The target is the CRISPR-associated endonuclease Cas2 from Pantoea.

Target sequence: MALYFVSYDLVKNKDYSKIIDELKRLGARRMLESYWCLTRPTSGESKNLRDHFKQFIDNDDRLVVSEVTDWAGFNMMDNPNNL

Starting minibinder sequence: QEQEEKQEEEQEEQKEKEASSPRERRLRRQLRGALAWRRALAGMMREVAAKPAKNPKEKAEDYARLKRNVDATQAEIKRLKAALQ

Here is the predicted structure of the unmutated complex.
């Protein structure tokens, strides 16, 4: 299992429901308002995950997917231990 | 084939809502996510297969990588289903 973080930067007051619903559908957990975590069986999936989630945001929005080997959080909404 | 996969996802979503313990709910969420990801990977594989090969070696490498990811996701699905029995 490999850990991935997903971050997006959308225009304020836009409808975020498309990316949020898809993250939830894939079993992701919300660490911060625009910062999510999920696991997948294979390392090296960051490109595939980015290409997938890009379909749920607009062309002027921003998206980063990171594969993560070490994390630390403070006062998060949720955390990777709950995946 | 794709319609059957969508139906399986929907059925697992319902089972997740009906889960009787936190452990079962977590495993069913993982299973639903894995089923959804398998369908997404299959879509990406169809896109790679359908595109003209400007760089045939790169196309073959992309397809092989996606195929390995599908196989790994299918193995995870089987493992999760076994854990839920």
């Amino acid at each position: 299992m490999a850990l991935y973080f997903v971050s997006y930067d959308l225009v304020k007051n836009k409808d975020y429901s498309k990316i949020i619903d898809e993250l939830k559908r894939l079993g992701a957990r919300r660490m911060l308002e625009s910062y999510w975590c999920l696991t997948r069986p294979t390392s090296g999936e960051s490109k595939n995950l980015r290409d997938h989630f890009k379909q749920f945001i607009d062309n002027d929005d921003r998206l980063v997917v990171s594969e993560v080997t070490d994390w630390a959080g403070f006062n998060m909404m949720d955390n990777p231990n709950n995946l | 084939q794709e319609q059957e996969e969508k139906q399986e996802e929907e059925q697992e979503e319902q089972k997740e809502k009906e889960a009787s313990s936190p452990r079962e709910r977590r495993l069913r969420r993982q299973l639903r996510g894995a089923l959804a990801w398998r369908r997404a990977l299959a879509g990406m594989m169809r896109e790679v297969a359908a595109k003209p090969a400007k760089n045939p070696k790169e196309k073959a490498e992309d397809y092989a990588r996606l195929k390995r990811n599908v196989d790994a996701t299918q193995a995870e699905i089987k493992r999760l289903k076994a854990a839920l029995q």

Every structure and effect described here comes from a computed prediction of the interface, not from a measurement.

The first candidate changes binder Ala36 to Val in helix 2 and Glu76 to Met in helix 3. In the starting design, our initial template, Ala36 rests against target Arg25 and Glu76 against target Pro41. Predicted binding is weaker, and the binder cannot be placed reliably on the target. A branched valine may fit poorly beside Arg25, but the two edits cannot be told apart.

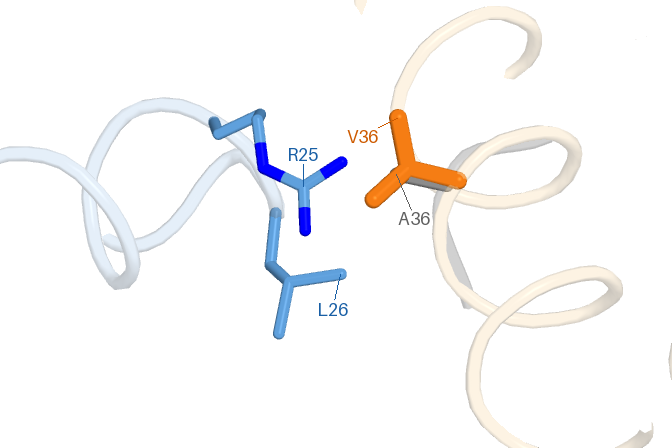
Binder Ala36 to Val near target Arg25 and Leu26, with the old side chain gray, the new one orange and target residues blue. Only one of the repeated predictions is pictured each time, with dashes for its possible hydrogen bonds; the discussion ignores those that don't recur across predictions.

Next comes binder Arg29 to Phe, in helix 2. This arginine lies against target Gly27 and the target's own Arg29, and hydrogen bonds to the backbone of target Asn82. Predicted affinity decreases. The ring keeps the packing but cannot make the hydrogen bond, and binder Arg26 loses its contact with target Leu83. Those losses apparently outweigh any relief from removing one of two neighboring positive charges.

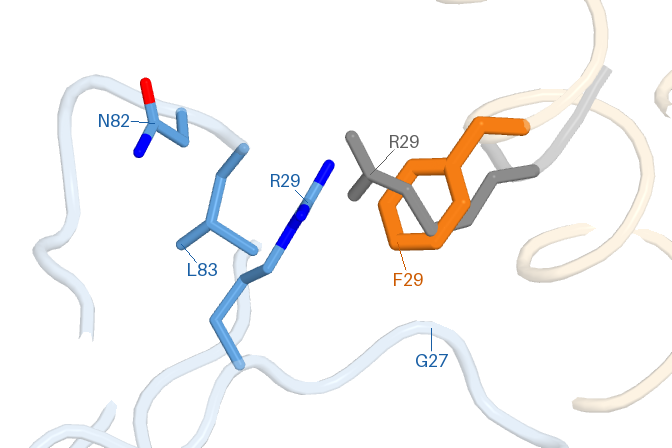
Binder Arg29 to Phe, with target Gly27, Arg29, Asn82 and Leu83.

Binder Ala36 to Gly removes the methyl group touching target Arg25, while Glu76 to Ile replaces the acid beside target Pro41. Predicted binding is essentially unchanged, so the template stays. Gly36 only grazes target Arg25 and Leu26, whereas Ile76 reaches target Met1 as well as Pro41. A loss at one site may be cancelling a gain at the other.

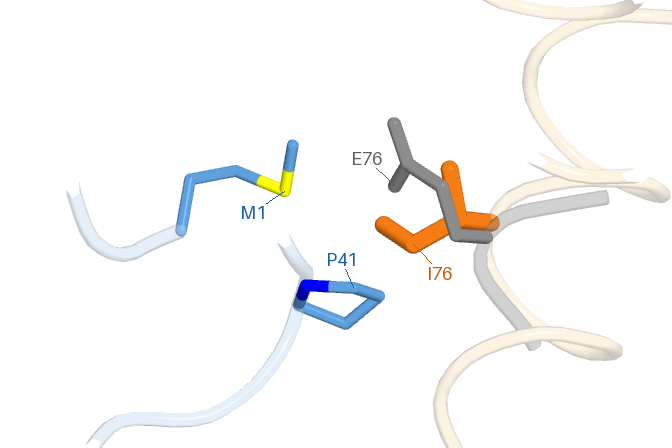
Binder Glu76 to Ile beside target Met1 and Pro41.

Another candidate pairs binder Arg32 to Met with Thr73 to Val. From helix 2, Arg32 hydrogen bonds to the backbone of target Lys24 and Arg25; from helix 3, Thr73 just brushes target Pro41. The pair is computed to be unfavorable. Met32 finds no lasting partner, Val73 hardly reaches target Arg40, and binder Arg29 lets go of target Gly27 and Asn82. New salt bridges elsewhere do not compensate, which suggests that the backbone hydrogen bonds matter, although Val73 may share the blame.

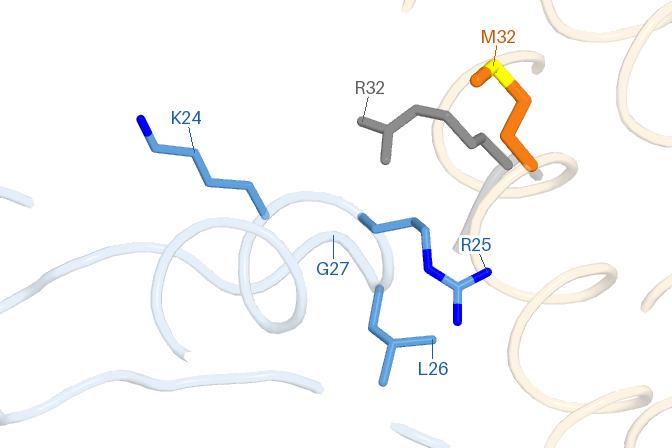
Binder Arg32 to Met, with target Lys24, Arg25, Leu26 and Gly27.

Binder Gln30 to Asn shortens a helix 2 side chain that hydrogen bonds to the backbone of target Leu83, and Glu76 to Tyr puts a ring where the acid meets target Pro41. The modelled interface improves, and this candidate becomes the template. Asn30 loses the hydrogen bond, but Tyr76 covers target Met1 and Pro41. Binder Met44 also settles on target His52, and binder Ala72 on Pro41. Aromatic rings stack well on proline, so tyrosine is the likelier contributor, though the edits arrive together.

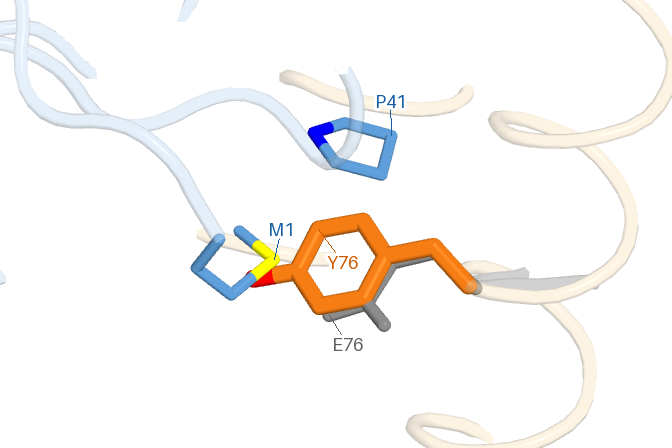
Binder Glu76 to Tyr beside target Met1 and Pro41.

On this template, binder Gly33 to Met is combined with Tyr76 to Glu. Gly33, in helix 2, lightly touches target Arg25, Leu26, Gly27 and Arg40, while Tyr76 lies on target Met1 and Pro41. Predicted affinity decreases sharply, and no dependable binding arrangement emerges. The starting design docks with Glu76, so suspicion falls mainly on methionine, which probably has no room where the helix passes so close to the target.

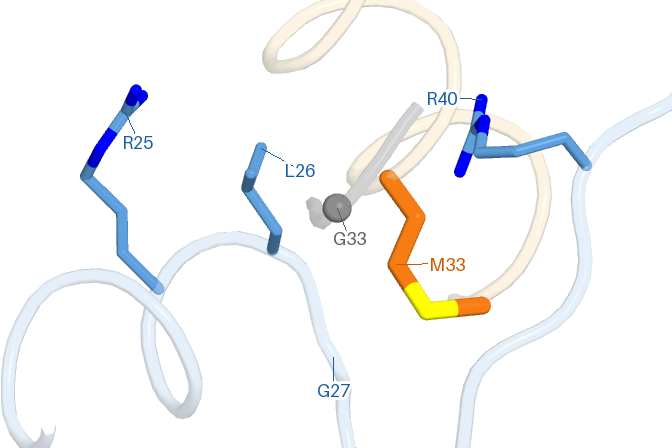
Binder Gly33 to Met among target Arg25, Leu26, Gly27 and Arg40.

Binder Tyr76 to Leu, made alone, swaps the ring on target Met1 and Pro41 for an aliphatic group. This is predicted to diminish binding. Leucine touches the same two residues, so the identity of the partners does not explain the result. The broad, flat tyrosine may simply cover them better.

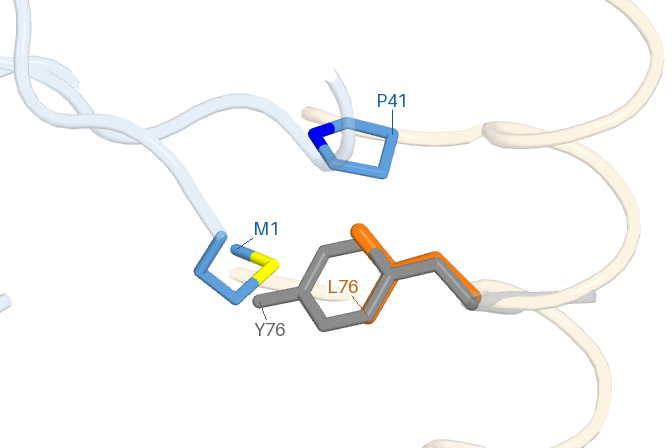
Binder Tyr76 to Leu, with target Met1 and Pro41.

Two helix 2 edits follow, binder Trp37 to Thr and Met44 to Leu. Trp37 nestles among target Leu26, Arg40, Asn48, Leu49 and His52, and Met44 leans on that same histidine. Predicted binding is much weaker. Thr37 retains only Arg40, while Leu44 contacts target Asp51 and His52, and binder Asn69 loses its hydrogen bond to target Glu45. Vacating the space filled by the indole is a plausible cause, but the leucine's share is unknown.

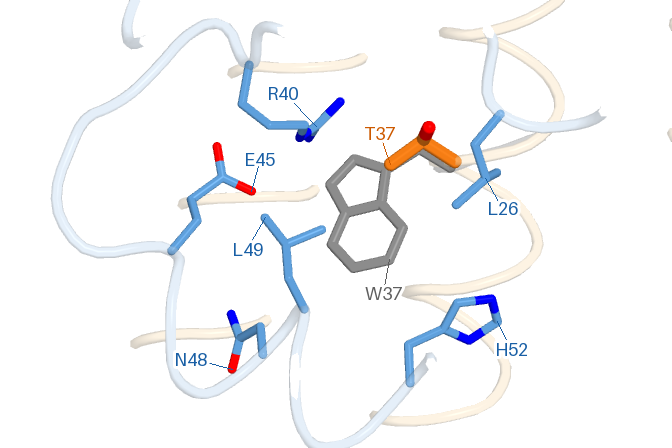
Binder Trp37 to Thr, with target Leu26, Arg40, Glu45, Asn48, Leu49 and His52.

Binder Arg29 to Glu and Arg32 to Glu reverse two charges. The first arginine sits against target Gly27 and Arg29, and the second bonds to the backbone of target Lys24 and Arg25. The modelled interface deteriorates. Neither glutamate engages the target appreciably; binder Glu9 also loses its salt bridge to target Arg25, and binder Arg26 leaves target Leu83. Acids might seem suited to this basic patch, but they are shorter than arginine and cannot donate hydrogen bonds to backbone carbonyls, which probably counts for more.

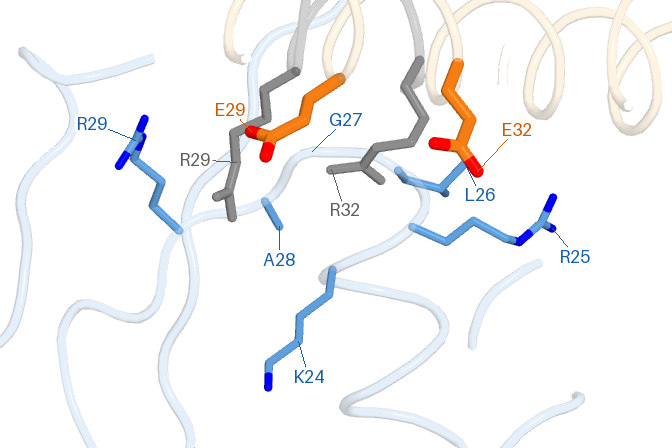
Binder Arg29 to Glu and Arg32 to Glu along target Lys24 through Arg29.

Binder Gly33 to Met now appears with Tyr76 to Leu, altering the close approach to target Arg25, Leu26, Gly27 and Arg40 along with the ring on target Met1 and Pro41. The combination is computed to be strongly unfavorable, leaving the binder's placement uncertain. Leu76 alone costs less and still docks, so crowding by Met33 is again the likely explanation.

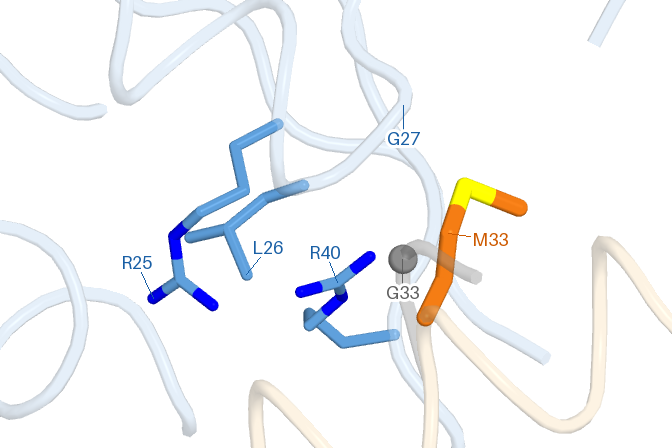
Binder Gly33 to Met, shown with target Arg25, Leu26, Gly27 and Arg40.

The next candidate carries binder Trp37 to Ala and Arg39 to Glu. Trp37 fills the site between target Leu26, Arg40 and His52, and Arg39, also in helix 2, holds its positive charge near target Arg25. Predicted affinity stays about level, and the template is kept. Ala37 gives up nearly all the indole's packing, while Glu39 forms a salt bridge with Arg25. Turning repulsion into attraction may offset that loss, or alanine may be better tolerated here than threonine.

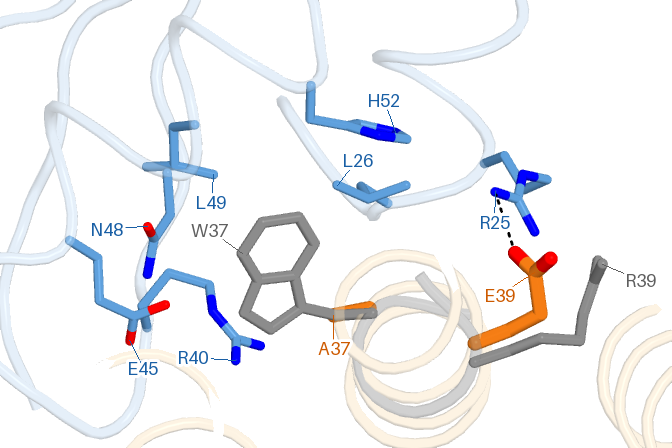
Binder Trp37 to Ala and Arg39 to Glu, with target residues including Arg25, Leu26, Arg40 and His52.

In helix 3, binder Leu66 to Arg changes a residue that skims target Asn48, and Tyr76 to Phe takes the hydroxyl off the ring on target Met1 and Pro41. Together they are predicted to diminish binding. Yet Arg66 gains a hydrogen bond to Asn48 and a salt bridge to target Asp51, and Phe76 keeps both partners. The contacts offer no explanation; either the missing hydroxyl or the cost of desolvating arginine could be responsible.

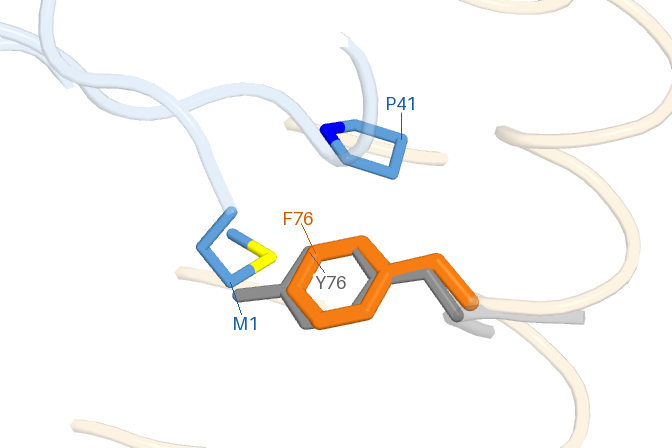
Binder Tyr76 to Phe beside target Met1 and Pro41.

Binder Arg39 to Val, on its own, removes the positive charge near target Arg25. Predicted affinity increases, and the edit joins the template. Valine makes no persistent contact with the target, though binder Met44 now touches target Asn48. The gain most likely comes from relieving repulsion, which fits the idea that replacing Arg39 helps the earlier Ala37 candidate hold level.

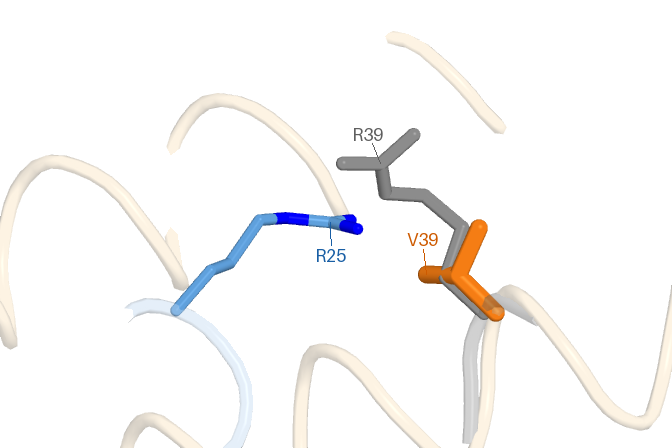
Binder Arg39 to Val near target Arg25.

Binder Ala36 to Thr and Thr73 to Trp enlarge two residues, the first resting on target Arg25 and the second at the edge of target Pro41. The modelled interface deteriorates badly, with no trustworthy docking left to inspect. Tryptophan may be too bulky for its site, and threonine branches at position 36 just as valine does, so either could hold the helices off the target.

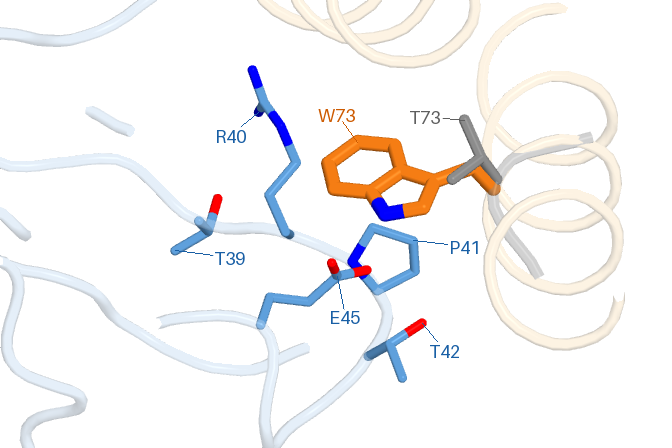
Binder Thr73 to Trp overlaid on the template's pose, with target Thr39, Arg40, Pro41, Thr42 and Glu45.

Binder Glu12 to Val in helix 1 and Val70 to His in helix 3 alter residues that have no regular partner on the target. Predicted binding is stronger, and both edits pass into the template. Neither new side chain makes a stable contact either. Elsewhere, binder Met44 shifts from target Asn48 to Asp51, and binder Arg65 gains packing against target Lys47 and a backbone hydrogen bond with Asn48, while helix 3 sheds contacts at target Pro41 and Thr42. A small reseating of the helices is possible, but no direct contact explains the gain.

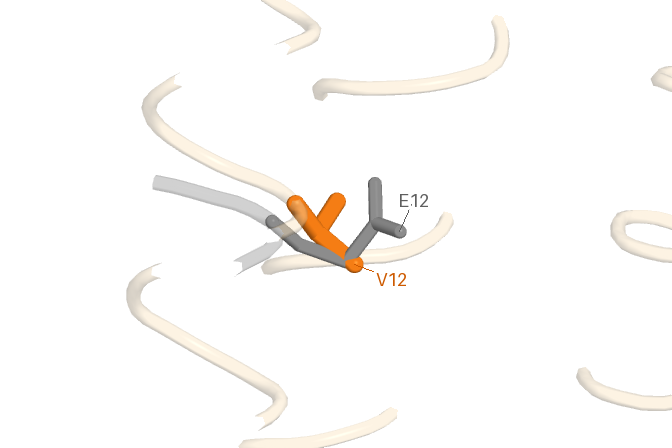
Binder Glu12 to Val, with no target residue near enough to draw.

Binder Trp37 to His and Ala40 to Trp move the indole one turn along helix 2. In the template, Trp37 occupies its site by target Leu26 and Leu49 and hydrogen bonds to target Glu45, while Ala40 touches target His52. There is a large decrease in predicted affinity. His37 hydrogen bonds to His52 but loses target Glu45, Asn48 and Leu49. Trp40 lies across target Asn48, Asp51 and His52, and binder Met44 loses the latter two. The relocated ring seems to displace existing packing while leaving the original site underfilled.

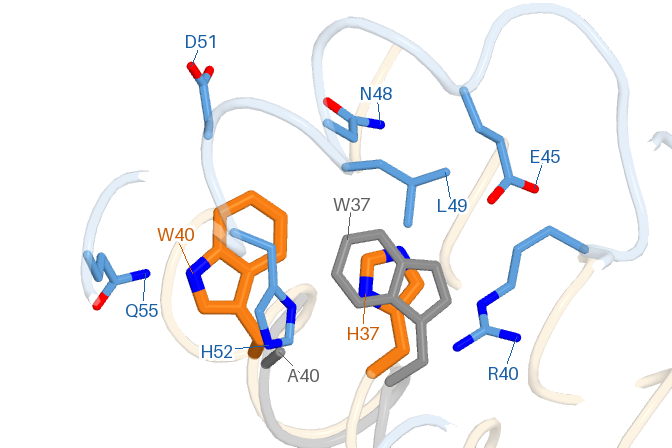
Binder Trp37 to His and Ala40 to Trp, with target residues including Glu45, Asn48, Asp51 and His52.

Binder Gly33 to Ser adds a small side chain facing target Arg25, Leu26, Gly27 and Arg40, and Thr73 to Phe adds a ring where threonine brushes target Pro41. These edits are predicted to diminish binding greatly, and the binder finds no well-defined position. Even serine may be too much at position 33, although bulk at 73 could equally account for this.

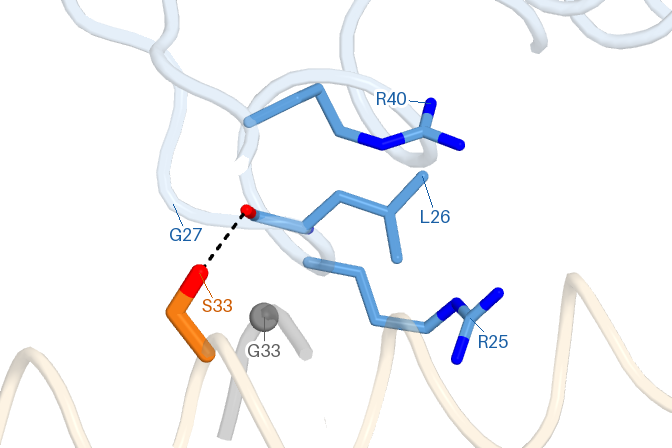
Binder Gly33 to Ser among target Arg25, Leu26, Gly27 and Arg40.

Binder Ala40 to Leu comes with Thr73 to Arg, replacing the methyl on target His52 and the glancing contact with target Pro41. Predicted binding is far weaker. The complex is too uncertain to read contacts from, but crowding would fit the other candidates that enlarge either position. None of them isolates the effect.

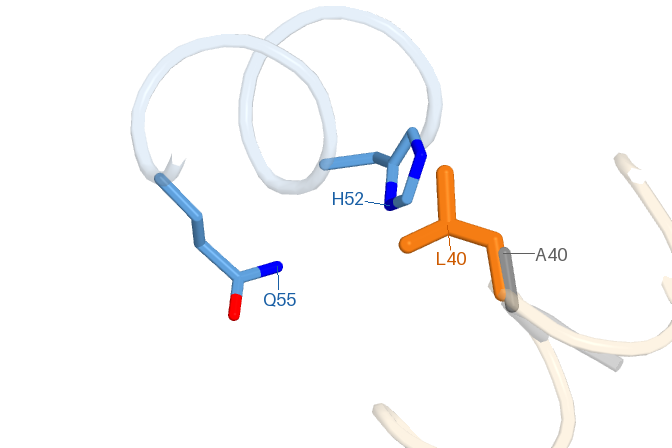
Binder Ala40 to Leu overlaid on the template's pose, with target His52 and Gln55.

Binder Arg26 to Leu changes a helix 2 residue lying against target Leu83. Predicted affinity is about the same, and the edit is not kept. Leucine preserves the contact, and binder Arg29 moves its hydrogen bond from the backbone of target Asn82 to that of target Ala28. Position 26 appears to offer mostly nonpolar surface, which either side chain can supply.

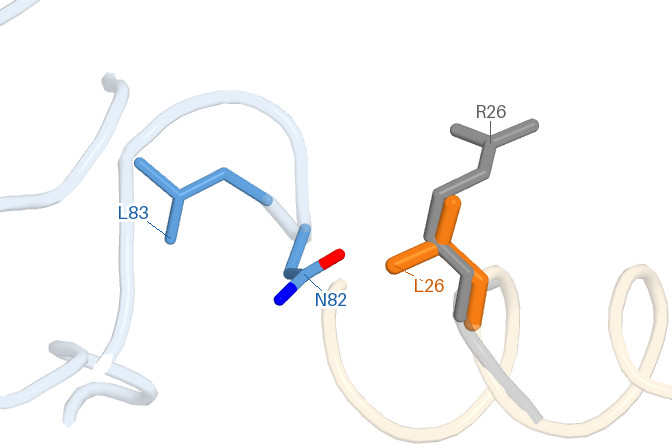
Binder Arg26 to Leu beside target Asn82 and Leu83.

The best design overall is the template carrying Glu12 to Val, Gln30 to Asn, Arg39 to Val, Val70 to His and Glu76 to Tyr. Its predicted binding is far stronger than that of the starting design, although confidence in the modelled interface is only moderate.

Final sequence: QEQEEKQEEEQVEQKEKEASSPRERRLRRNLRGALAWRVALAGMMREVAAKPAKNPKEKAEDYARLKRNHDATQAYIKRLKAALQ

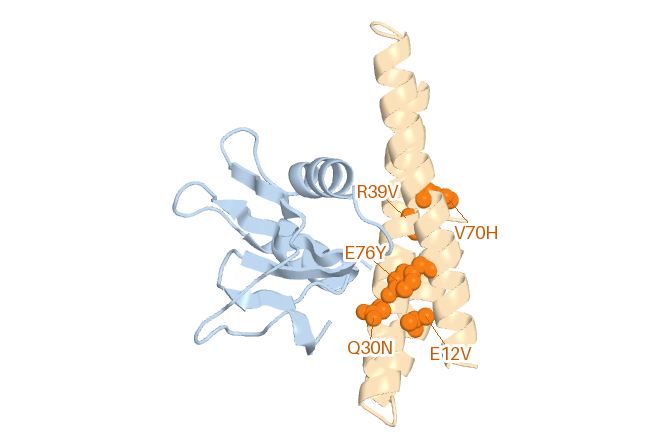
The whole final complex, with the target pale blue, the binder pale orange and side chains that differ from the start as orange spheres.

For this target, the predictions favor a binder whose helix 2 lies close against the surface, with glycine at 33 and alanines at 36 and 40. Beside them, Trp37 fills the site formed by target Leu26, Arg40, Asn48, Leu49 and His52, although alanine there holds level when paired with Glu39. Binder positions 29 and 32 fare best as arginines that can hydrogen bond to the target backbone. Near target Arg25, the predictions favor an uncharged residue over arginine at binder position 39, while binder Glu9 supplies a salt bridge. Binder position 26 accepts arginine or leucine.

On helix 3, the predictions favor Tyr76 over target Met1 and Pro41, and a modest side chain such as threonine at 73. Binder Arg65, Leu66 and Asn69, with Met44 from helix 2, complete the interface along the target helix from Glu45 to His52. The changes to avoid, inferred mostly from paired edits, are added bulk at binder positions 33, 36, 40 and 73, loss of the arginines at 29 and 32, and a positive charge at 39.